# Designing an antibody Fv against YoeB

The target is the putative mRNA interferase YoeB from Herbaspirillum: MKLLMTPMAQEDFAFWRRQDGELARRIARLLRRLRDGDSLPAQQVSALPLRLQGLSSVRLNAEHRLVFERLRGRIVVHQCRFHY

The starting Fv, numbered sequentially along each chain: VH: EVQLQESGPSLVKPSQTLSLTCSVTGDSITSLQWSWIRKFPGNKLEYMGYIFGGGRKYYHPSLKSRISITRDTSKNQYYLQLNSVTTEDTATYYCARYQLEYWGQGTSVTVSS VL: DIVLTQSPATLSVTPGDSVSLSCRASQSVSQNLHWYQQKSHESPRLLIKYANDLESGIPSRFSGSGSGTDFTLSINSVETEDFGMYFCQQAASLNLTFGGGTKLEIK

All structures and binding outcomes here are computed, not measured.

## Light-chain Q31R/D53I

What happens when light-chain Gln31, hydrogen-bonded to target Lys2, becomes arginine, and Asp53, salt-bridged to target Arg74, becomes isoleucine?

Predicted binding is much weaker, so the starting design remains the template. No reliable pose emerges. Adding positive charge and removing negative charge beside basic target residues may be responsible.

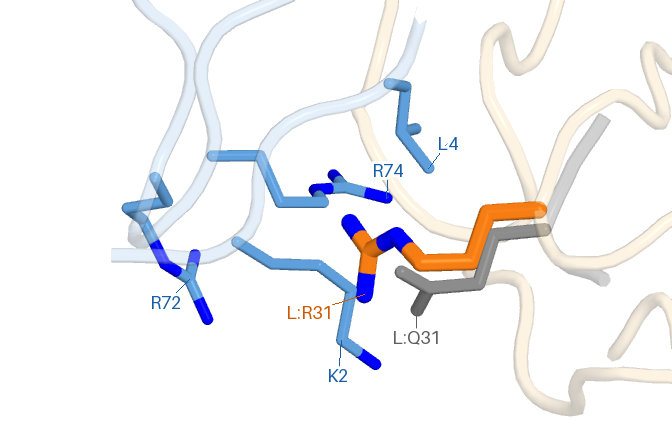
Light-chain Q31R overlaid on the template's pose, old side chain gray and new orange, with target Lys2, Leu4, Arg72 and Arg74 in blue. The close-ups each come from a single predicted structure, whose polar contacts are dashed; the text follows the consensus of the predictions, so the two can differ.

## Heavy-chain D27G/F52L, light-chain Y50G/D53T

How do these replacements fare, given that heavy-chain Phe52 contacts target Met8, and light-chain Tyr50 rests against target Leu4, Leu71 and Val76?

The variant comes out far behind in the prediction, with its placement uncertain. Glycine probably leaves that hydrophobic patch uncovered, and the Arg74 salt bridge is forfeited too.

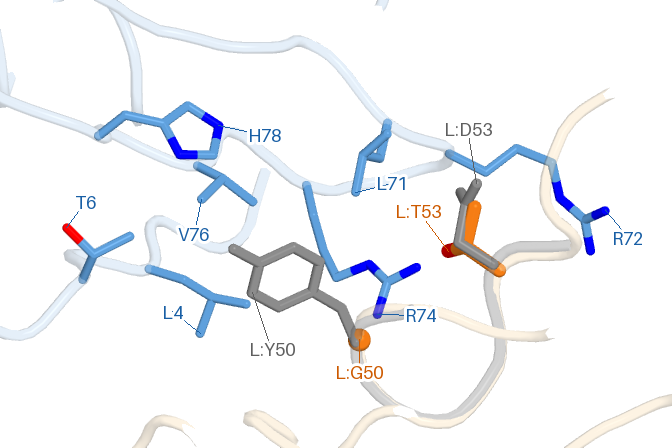
Light-chain Y50G/D53T overlaid on the template's pose, with target Leu4, Leu71, Arg74 and Val76.

## Heavy-chain E101H, light-chain A92L

Does replacing heavy-chain Glu101, which lacks a lasting contact, and light-chain Ala92, which grazes target Pro7, matter?

The predicted effect is neutral, and the template stays. Both new side chains remain as peripheral as the old.

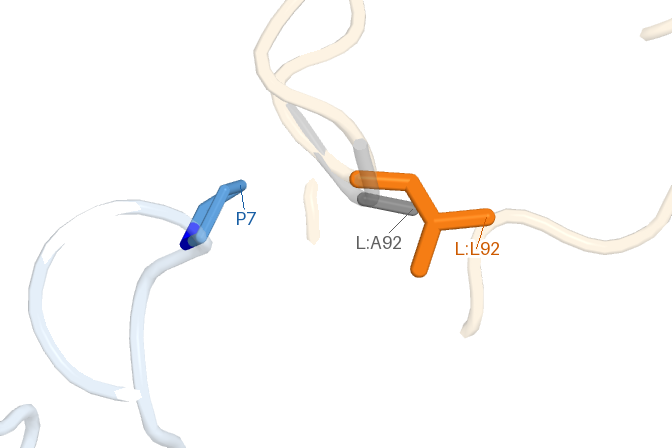
Light-chain A92L with target Pro7.

## Heavy-chain G54Y, light-chain L94Y

What do tyrosines offer in place of heavy-chain Gly54, which skims target Phe82, and light-chain Leu94, which rests on target Pro7?

Predicted binding is essentially unchanged, and neither is kept. Tyr54 meets Phe82, while Tyr94 contacts target Pro7, Met8 and Glu11, hydrogen-bonding to Glu11 and the Pro7 backbone. Why this brings no gain is unclear.

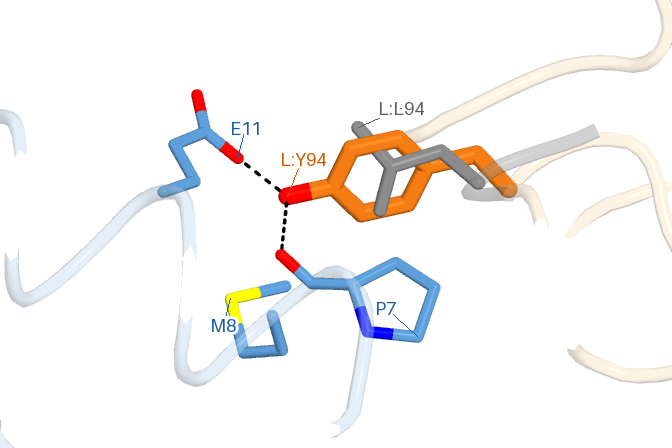
Light-chain L94Y with target Pro7, Met8 and Glu11.

## Heavy-chain Q99Y, light-chain D53W

How do aromatics compare with heavy-chain Gln99, loosely touching target Glu69 and His78, and light-chain Asp53, contacting target Leu71 and Arg74?

They are predicted to diminish binding sharply. Tyr99 hydrogen-bonds to Glu69 and lies against His78, and Trp53 reaches Leu71 and target Arg72. The Arg74 salt bridge disappears with nothing in its place, a plausible cost.

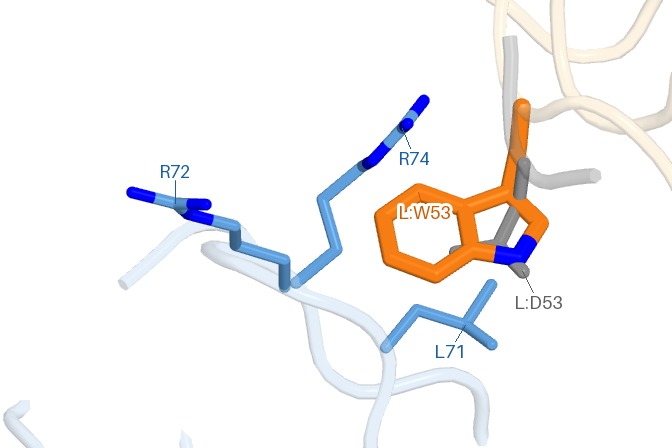
Light-chain D53W with target Leu71, Arg72 and Arg74.

## Heavy-chain T30I, light-chain Y50M

What if methionine takes over light-chain Tyr50's hydrophobic patch, while isoleucine replaces heavy-chain Thr30, which brushes target His83?

The modelled interaction gets weaker. Ile30 makes no lasting contact. Met50 retains target Leu4, Leu71, Val76 and the backbone hydrogen bond to target Arg74, but a flexible side chain may fit less snugly than a ring.

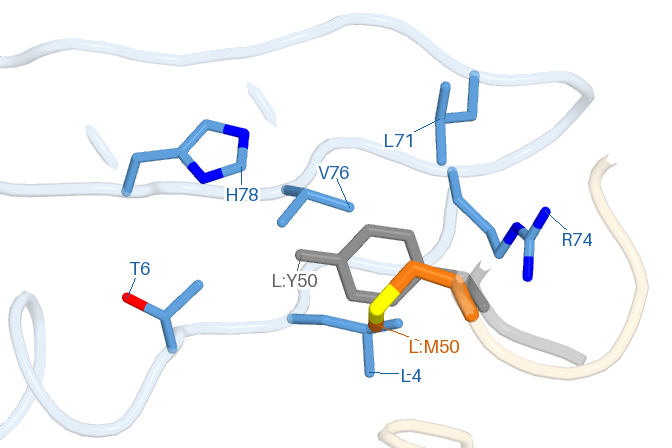
Light-chain Y50M with target Leu4, Leu71, Arg74 and Val76.

## Heavy-chain F52V/G54N/Y98F, light-chain Y50K

What follows from changing light-chain Tyr50 alongside heavy-chain Phe52, Gly54 and Tyr98, which border target Met8, Phe82 and His78 respectively?

The predicted effect is strongly negative, and no dependable pose is found. Lysine seems poorly suited to a hydrophobic patch beside target Arg74, though the other replacements may contribute.

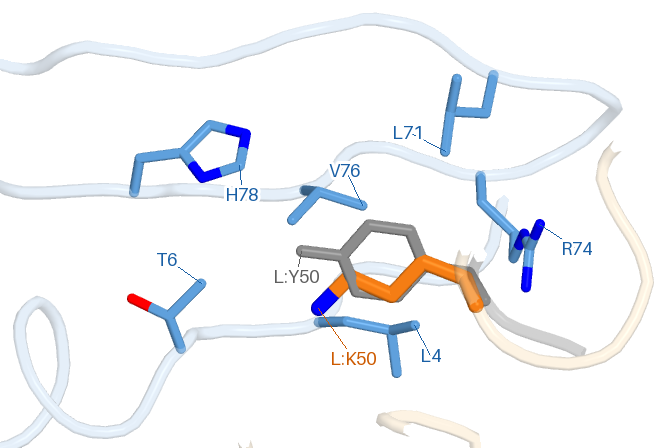
Light-chain Y50K with target Leu4, Leu71, Arg74 and Val76.

## Heavy-chain G54F, light-chain Q31A/Y50M

How does Y50M fare when light-chain Gln31, partner of target Lys2, shrinks and heavy-chain Gly54, near target Phe82, grows?

This variant comes out behind in the prediction. Phe54 contacts Phe82 and Met50 keeps tyrosine's partners, but Ala31 loses the Lys2 hydrogen bond. Both Y50M variants trail, suggesting a preference for tyrosine.

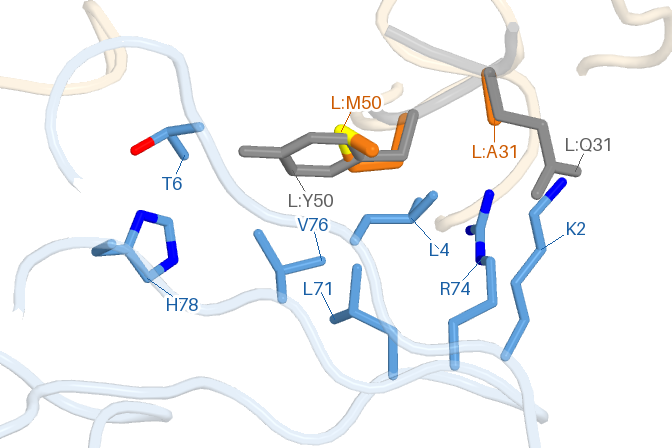
Light-chain Q31A/Y50M with target Lys2, Leu4, Leu71, Arg74 and Val76.

## Heavy-chain G54D, light-chain N32L/D53I/N95P

What if light-chain Asp53 gives up target Arg74 while three marginal residues change: heavy-chain Gly54 near target Phe82, light-chain Asn32 near target Leu4, and non-contacting light-chain Asn95?

Predicted binding is stronger, and this variant becomes the template. Asp54 contacts Phe82, Leu32 settles against Leu4, and Ile53 lies along target Leu71, Arg72 and Arg74. Added nonpolar packing may outweigh the lost salt bridge. D53I is evidently tolerable here, casting suspicion on Q31R in the first variant.

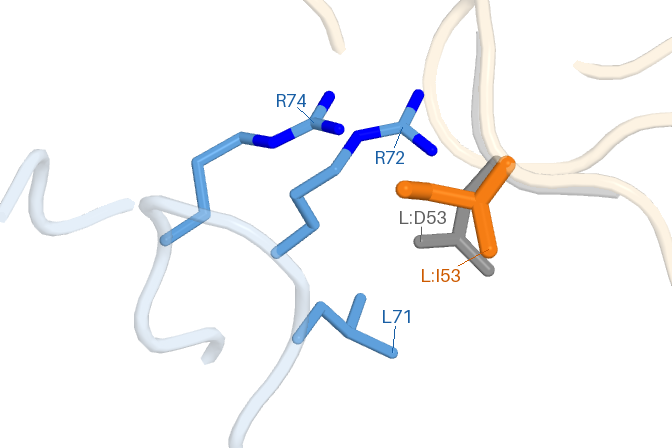
Light-chain D53I with target Leu71, Arg72 and Arg74.

## Heavy-chain G53L, light-chain N52D

What comes of enlarging non-contacting heavy-chain Gly53 and putting a charge on light-chain Asn52, which hydrogen-bonds to target Arg72 and Arg74?

The pair is predicted to boost binding and joins the template. Leu53 reaches target Tyr84, and Asp52 restores a salt bridge to Arg74 from a new position. Either or both could explain the gain.

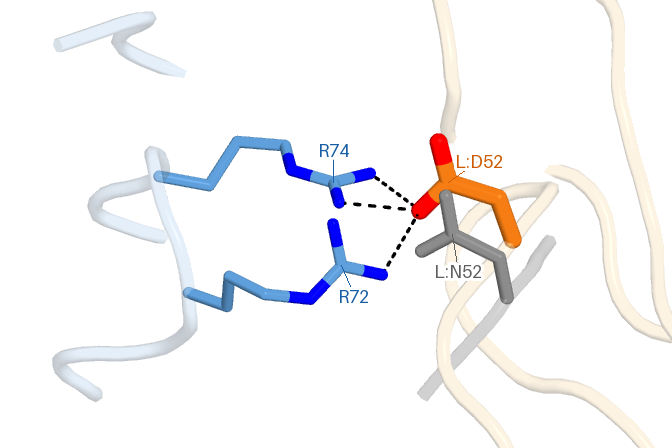
Light-chain N52D with target Arg72 and Arg74.

## Heavy-chain Y98L, light-chain L32Y/D52Q/L94F

How does the Fv respond to replacing heavy-chain Tyr98, hydrogen-bonded to target Glu69 and His78, and light-chain Leu32, Asp52 and Leu94, contacting target Leu4, Arg74 and Pro7 respectively?

The modelled interaction gets much weaker. Tyr32 adds target Met5 and Phe94 keeps Pro7, but Leu98 only grazes His78. Gln52 reduces the salt bridge to a hydrogen bond, and light-chain Tyr50 loses its backbone bond to Arg74. Loosening that hold is a likely cost.

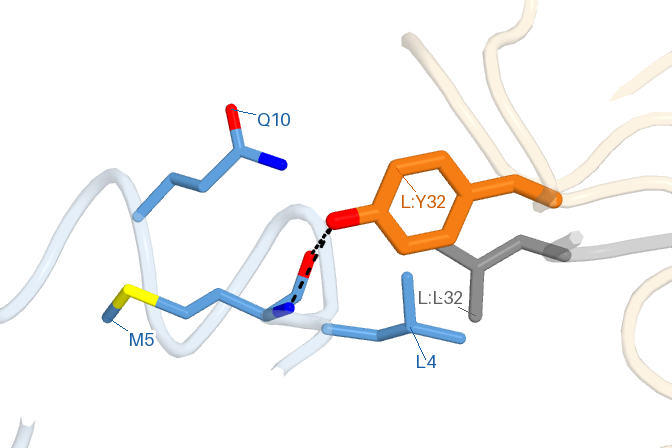
Light-chain L32Y with target Leu4, Met5 and Gln10.

## Heavy-chain R56W, light-chain D52Q

What about neutral replacements for heavy-chain Arg56, paired with target Asp12 but close to like-charged Arg81, and light-chain Asp52, paired with target Arg74?

Predicted binding is far weaker, with no trustworthy pose. Removing two salt bridges probably outweighs any relief from repulsion.

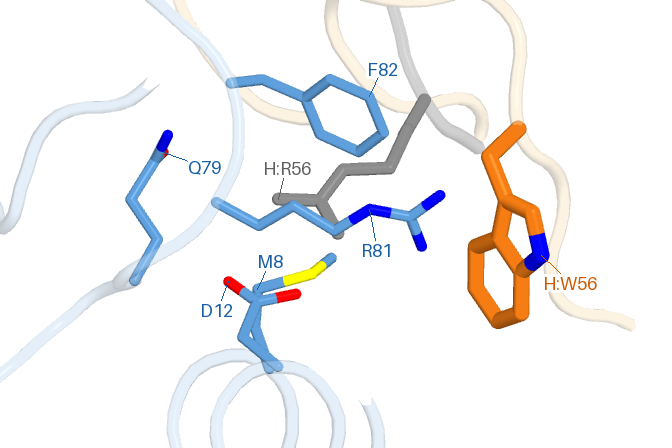
Heavy-chain R56W with target Met8, Asp12, Arg81 and Phe82.

## Heavy-chain Y98G/Q99I, light-chain I53L

Heavy-chain Tyr98 and Gln99 hydrogen-bond to target Glu69, Tyr98 also holds target His78, and light-chain Ile53 contacts target Leu71 and Arg74. What does replacing all three do?

The variant comes out ahead in the prediction and becomes the template. Gly98 and Ile99 make no lasting contacts, but heavy-chain Leu32 now meets His78, heavy-chain Thr30 meets target Arg51, and light-chain Leu53 adds target Arg72. Removing the tyrosine may let CDR-H1 settle closer, though its role is not isolated.

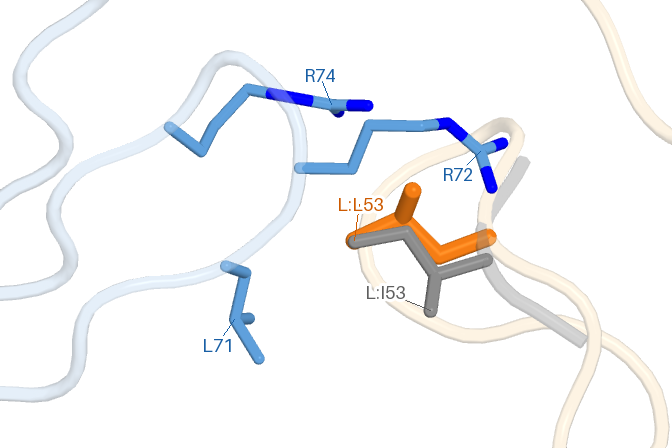
Light-chain I53L with target Leu71, Arg72 and Arg74.

## Heavy-chain Y50F/L53Q, light-chain Y50R

What results from changing heavy-chain Tyr50, skimming target Met8, heavy-chain Leu53, now on target Leu52, and light-chain Tyr50, on its hydrophobic patch?

The predicted effect is heavily negative, and the pose is unresolved. Polar side chains replace two hydrophobic contacts, and Arg50 may also repel target Arg74.

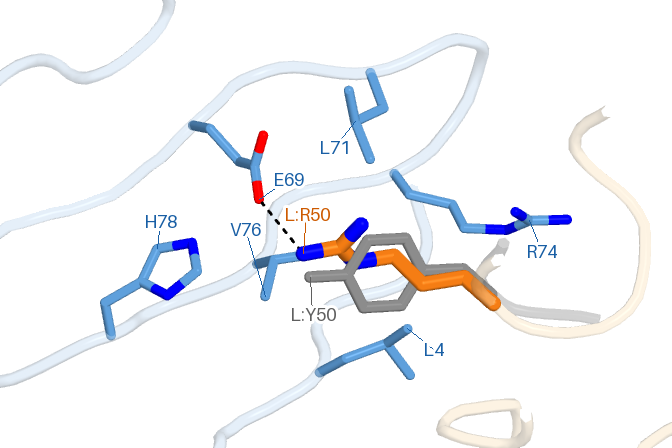
Light-chain Y50R with target Leu4, Leu71, Arg74 and Val76.

## Heavy-chain F52Y, light-chain L94R

What does added polarity do at heavy-chain Phe52, against target Met8 and Gln79, and light-chain Leu94, against target Pro7?

The variant comes out level in the prediction, so the template stands. Tyr52 hydrogen-bonds to the target His78 backbone, and Arg94 forms a salt bridge with target Glu11. These bonds may merely repay the cost of displacing water.

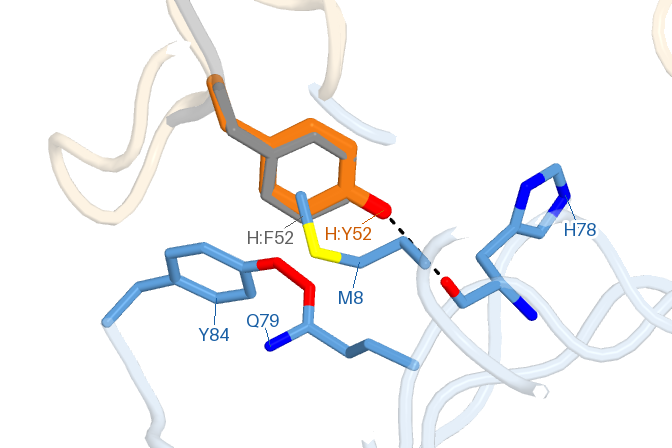
Heavy-chain F52Y with target Met8, His78 and Gln79.

## Light-chain L94R/L96Y

How does L94R fare alongside a tyrosine at light-chain Leu96, which only brushes target Pro7?

The modelled interaction holds steady, and neither is adopted. Arg94 pairs with target Glu11 while Tyr96 takes over Pro7, apparently an even trade.

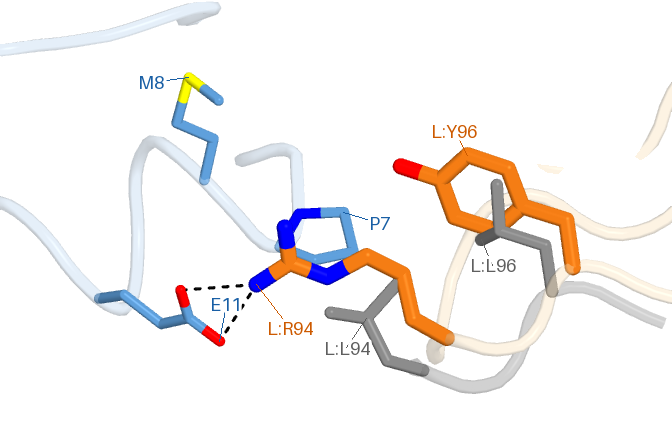
Light-chain L94R/L96Y with target Pro7, Met8 and Glu11.

## Heavy-chain I29V/F52Y, light-chain L94R

Does trimming heavy-chain Ile29, at the fringe of target Leu50 and Arg51, alter the F52Y and L94R combination?

Predicted binding stays about the same, as does the template. The bonds to target His78 and Glu11 recur, and Val29 seems too peripheral to matter.

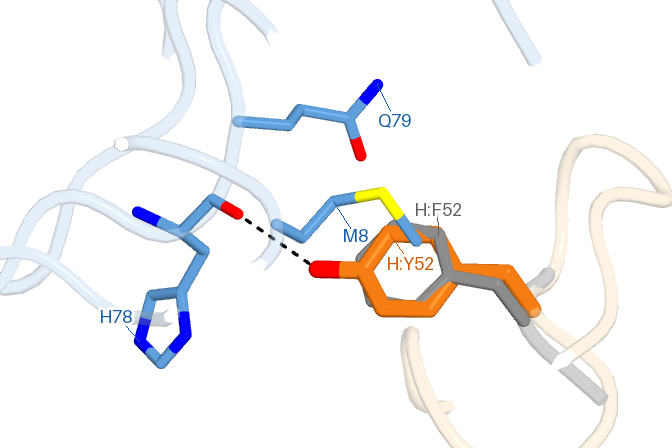
Heavy-chain F52Y with target Met8, His78 and Gln79.

## Heavy-chain W34I/F52Y, light-chain L96Y

What if non-contacting heavy-chain Trp34 changes together with heavy-chain Phe52, on target Met8 and Gln79, and light-chain Leu96, near target Pro7?

The predicted effect is neutral, and nothing is carried forward. Tyr96 contacts Pro7, and Tyr52 gains a hydrogen bond to Gln79 as heavy-chain Asp54 loses one, so the changes may cancel.

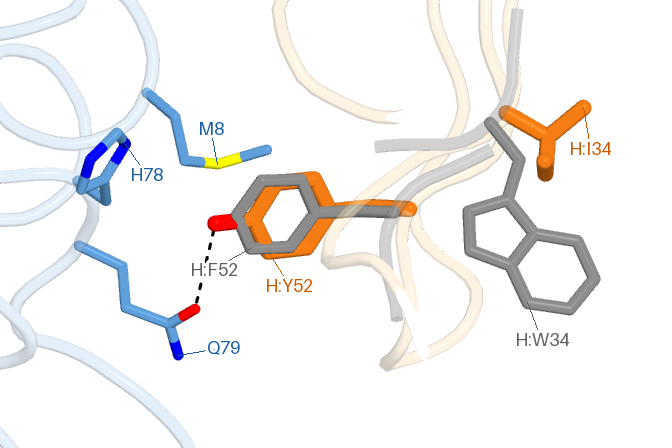
Heavy-chain W34I/F52Y with target Met8, His78 and Gln79.

## The resulting design

The best design carries heavy-chain G53L/G54D/Y98G/Q99I and light-chain N32L/N52D/D53L/N95P. Its predicted binding is much stronger than the starting design's, and its interface is modelled with confidence.

Its sequence: VH: EVQLQESGPSLVKPSQTLSLTCSVTGDSITSLQWSWIRKFPGNKLEYMGYIFLDGRKYYHPSLKSRISITRDTSKNQYYLQLNSVTTEDTATYYCARGILEYWGQGTSVTVSS VL: DIVLTQSPATLSVTPGDSVSLSCRASQSVSQLLHWYQQKSHESPRLLIKYADLLESGIPSRFSGSGSGTDFTLSINSVETEDFGMYFCQQAASLPLTFGGGTKLEIK

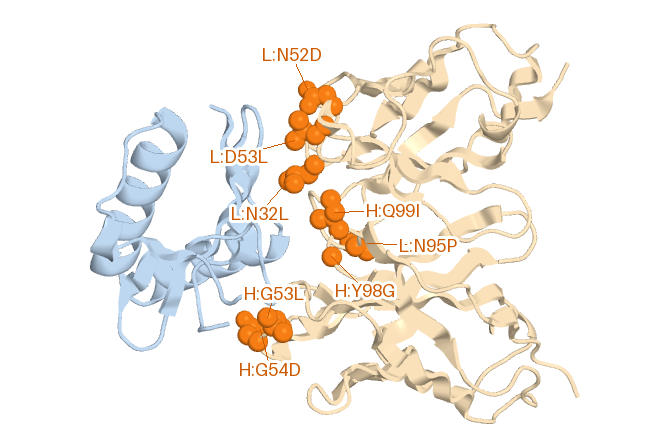
The final complex, target pale blue and binder pale orange, with side chains that differ from the start as orange spheres.

## What does YoeB want from a binder?

The predictions favor hydrophobic cover for target Leu4, Leu71 and Val76, supplied by light-chain Tyr50 with Leu32 and Leu53. They also favor an acidic partner for target Arg74, here light-chain Asp52, supported by hydrogen bonds from light-chain Gln31 and the Tyr50 backbone.

On the heavy chain, the favored arrangement has an aromatic at position 52 against target Met8, Arg56 paired with target Asp12, and Asp54 contacting target Gln79 and Phe82. Leu32 and Leu53 cover target Leu52, Thr30 hydrogen-bonds to target Arg51 through their backbones, and glycine suffices at position 98.

Although replacements were always tested in combination, the predictions argue against replacing light-chain Tyr50, placing positive charge at light-chain positions 31 or 50, or neutralizing light-chain Asp52. Extra contacts around target Pro7 and Glu11 are tolerated but bring no predicted gain.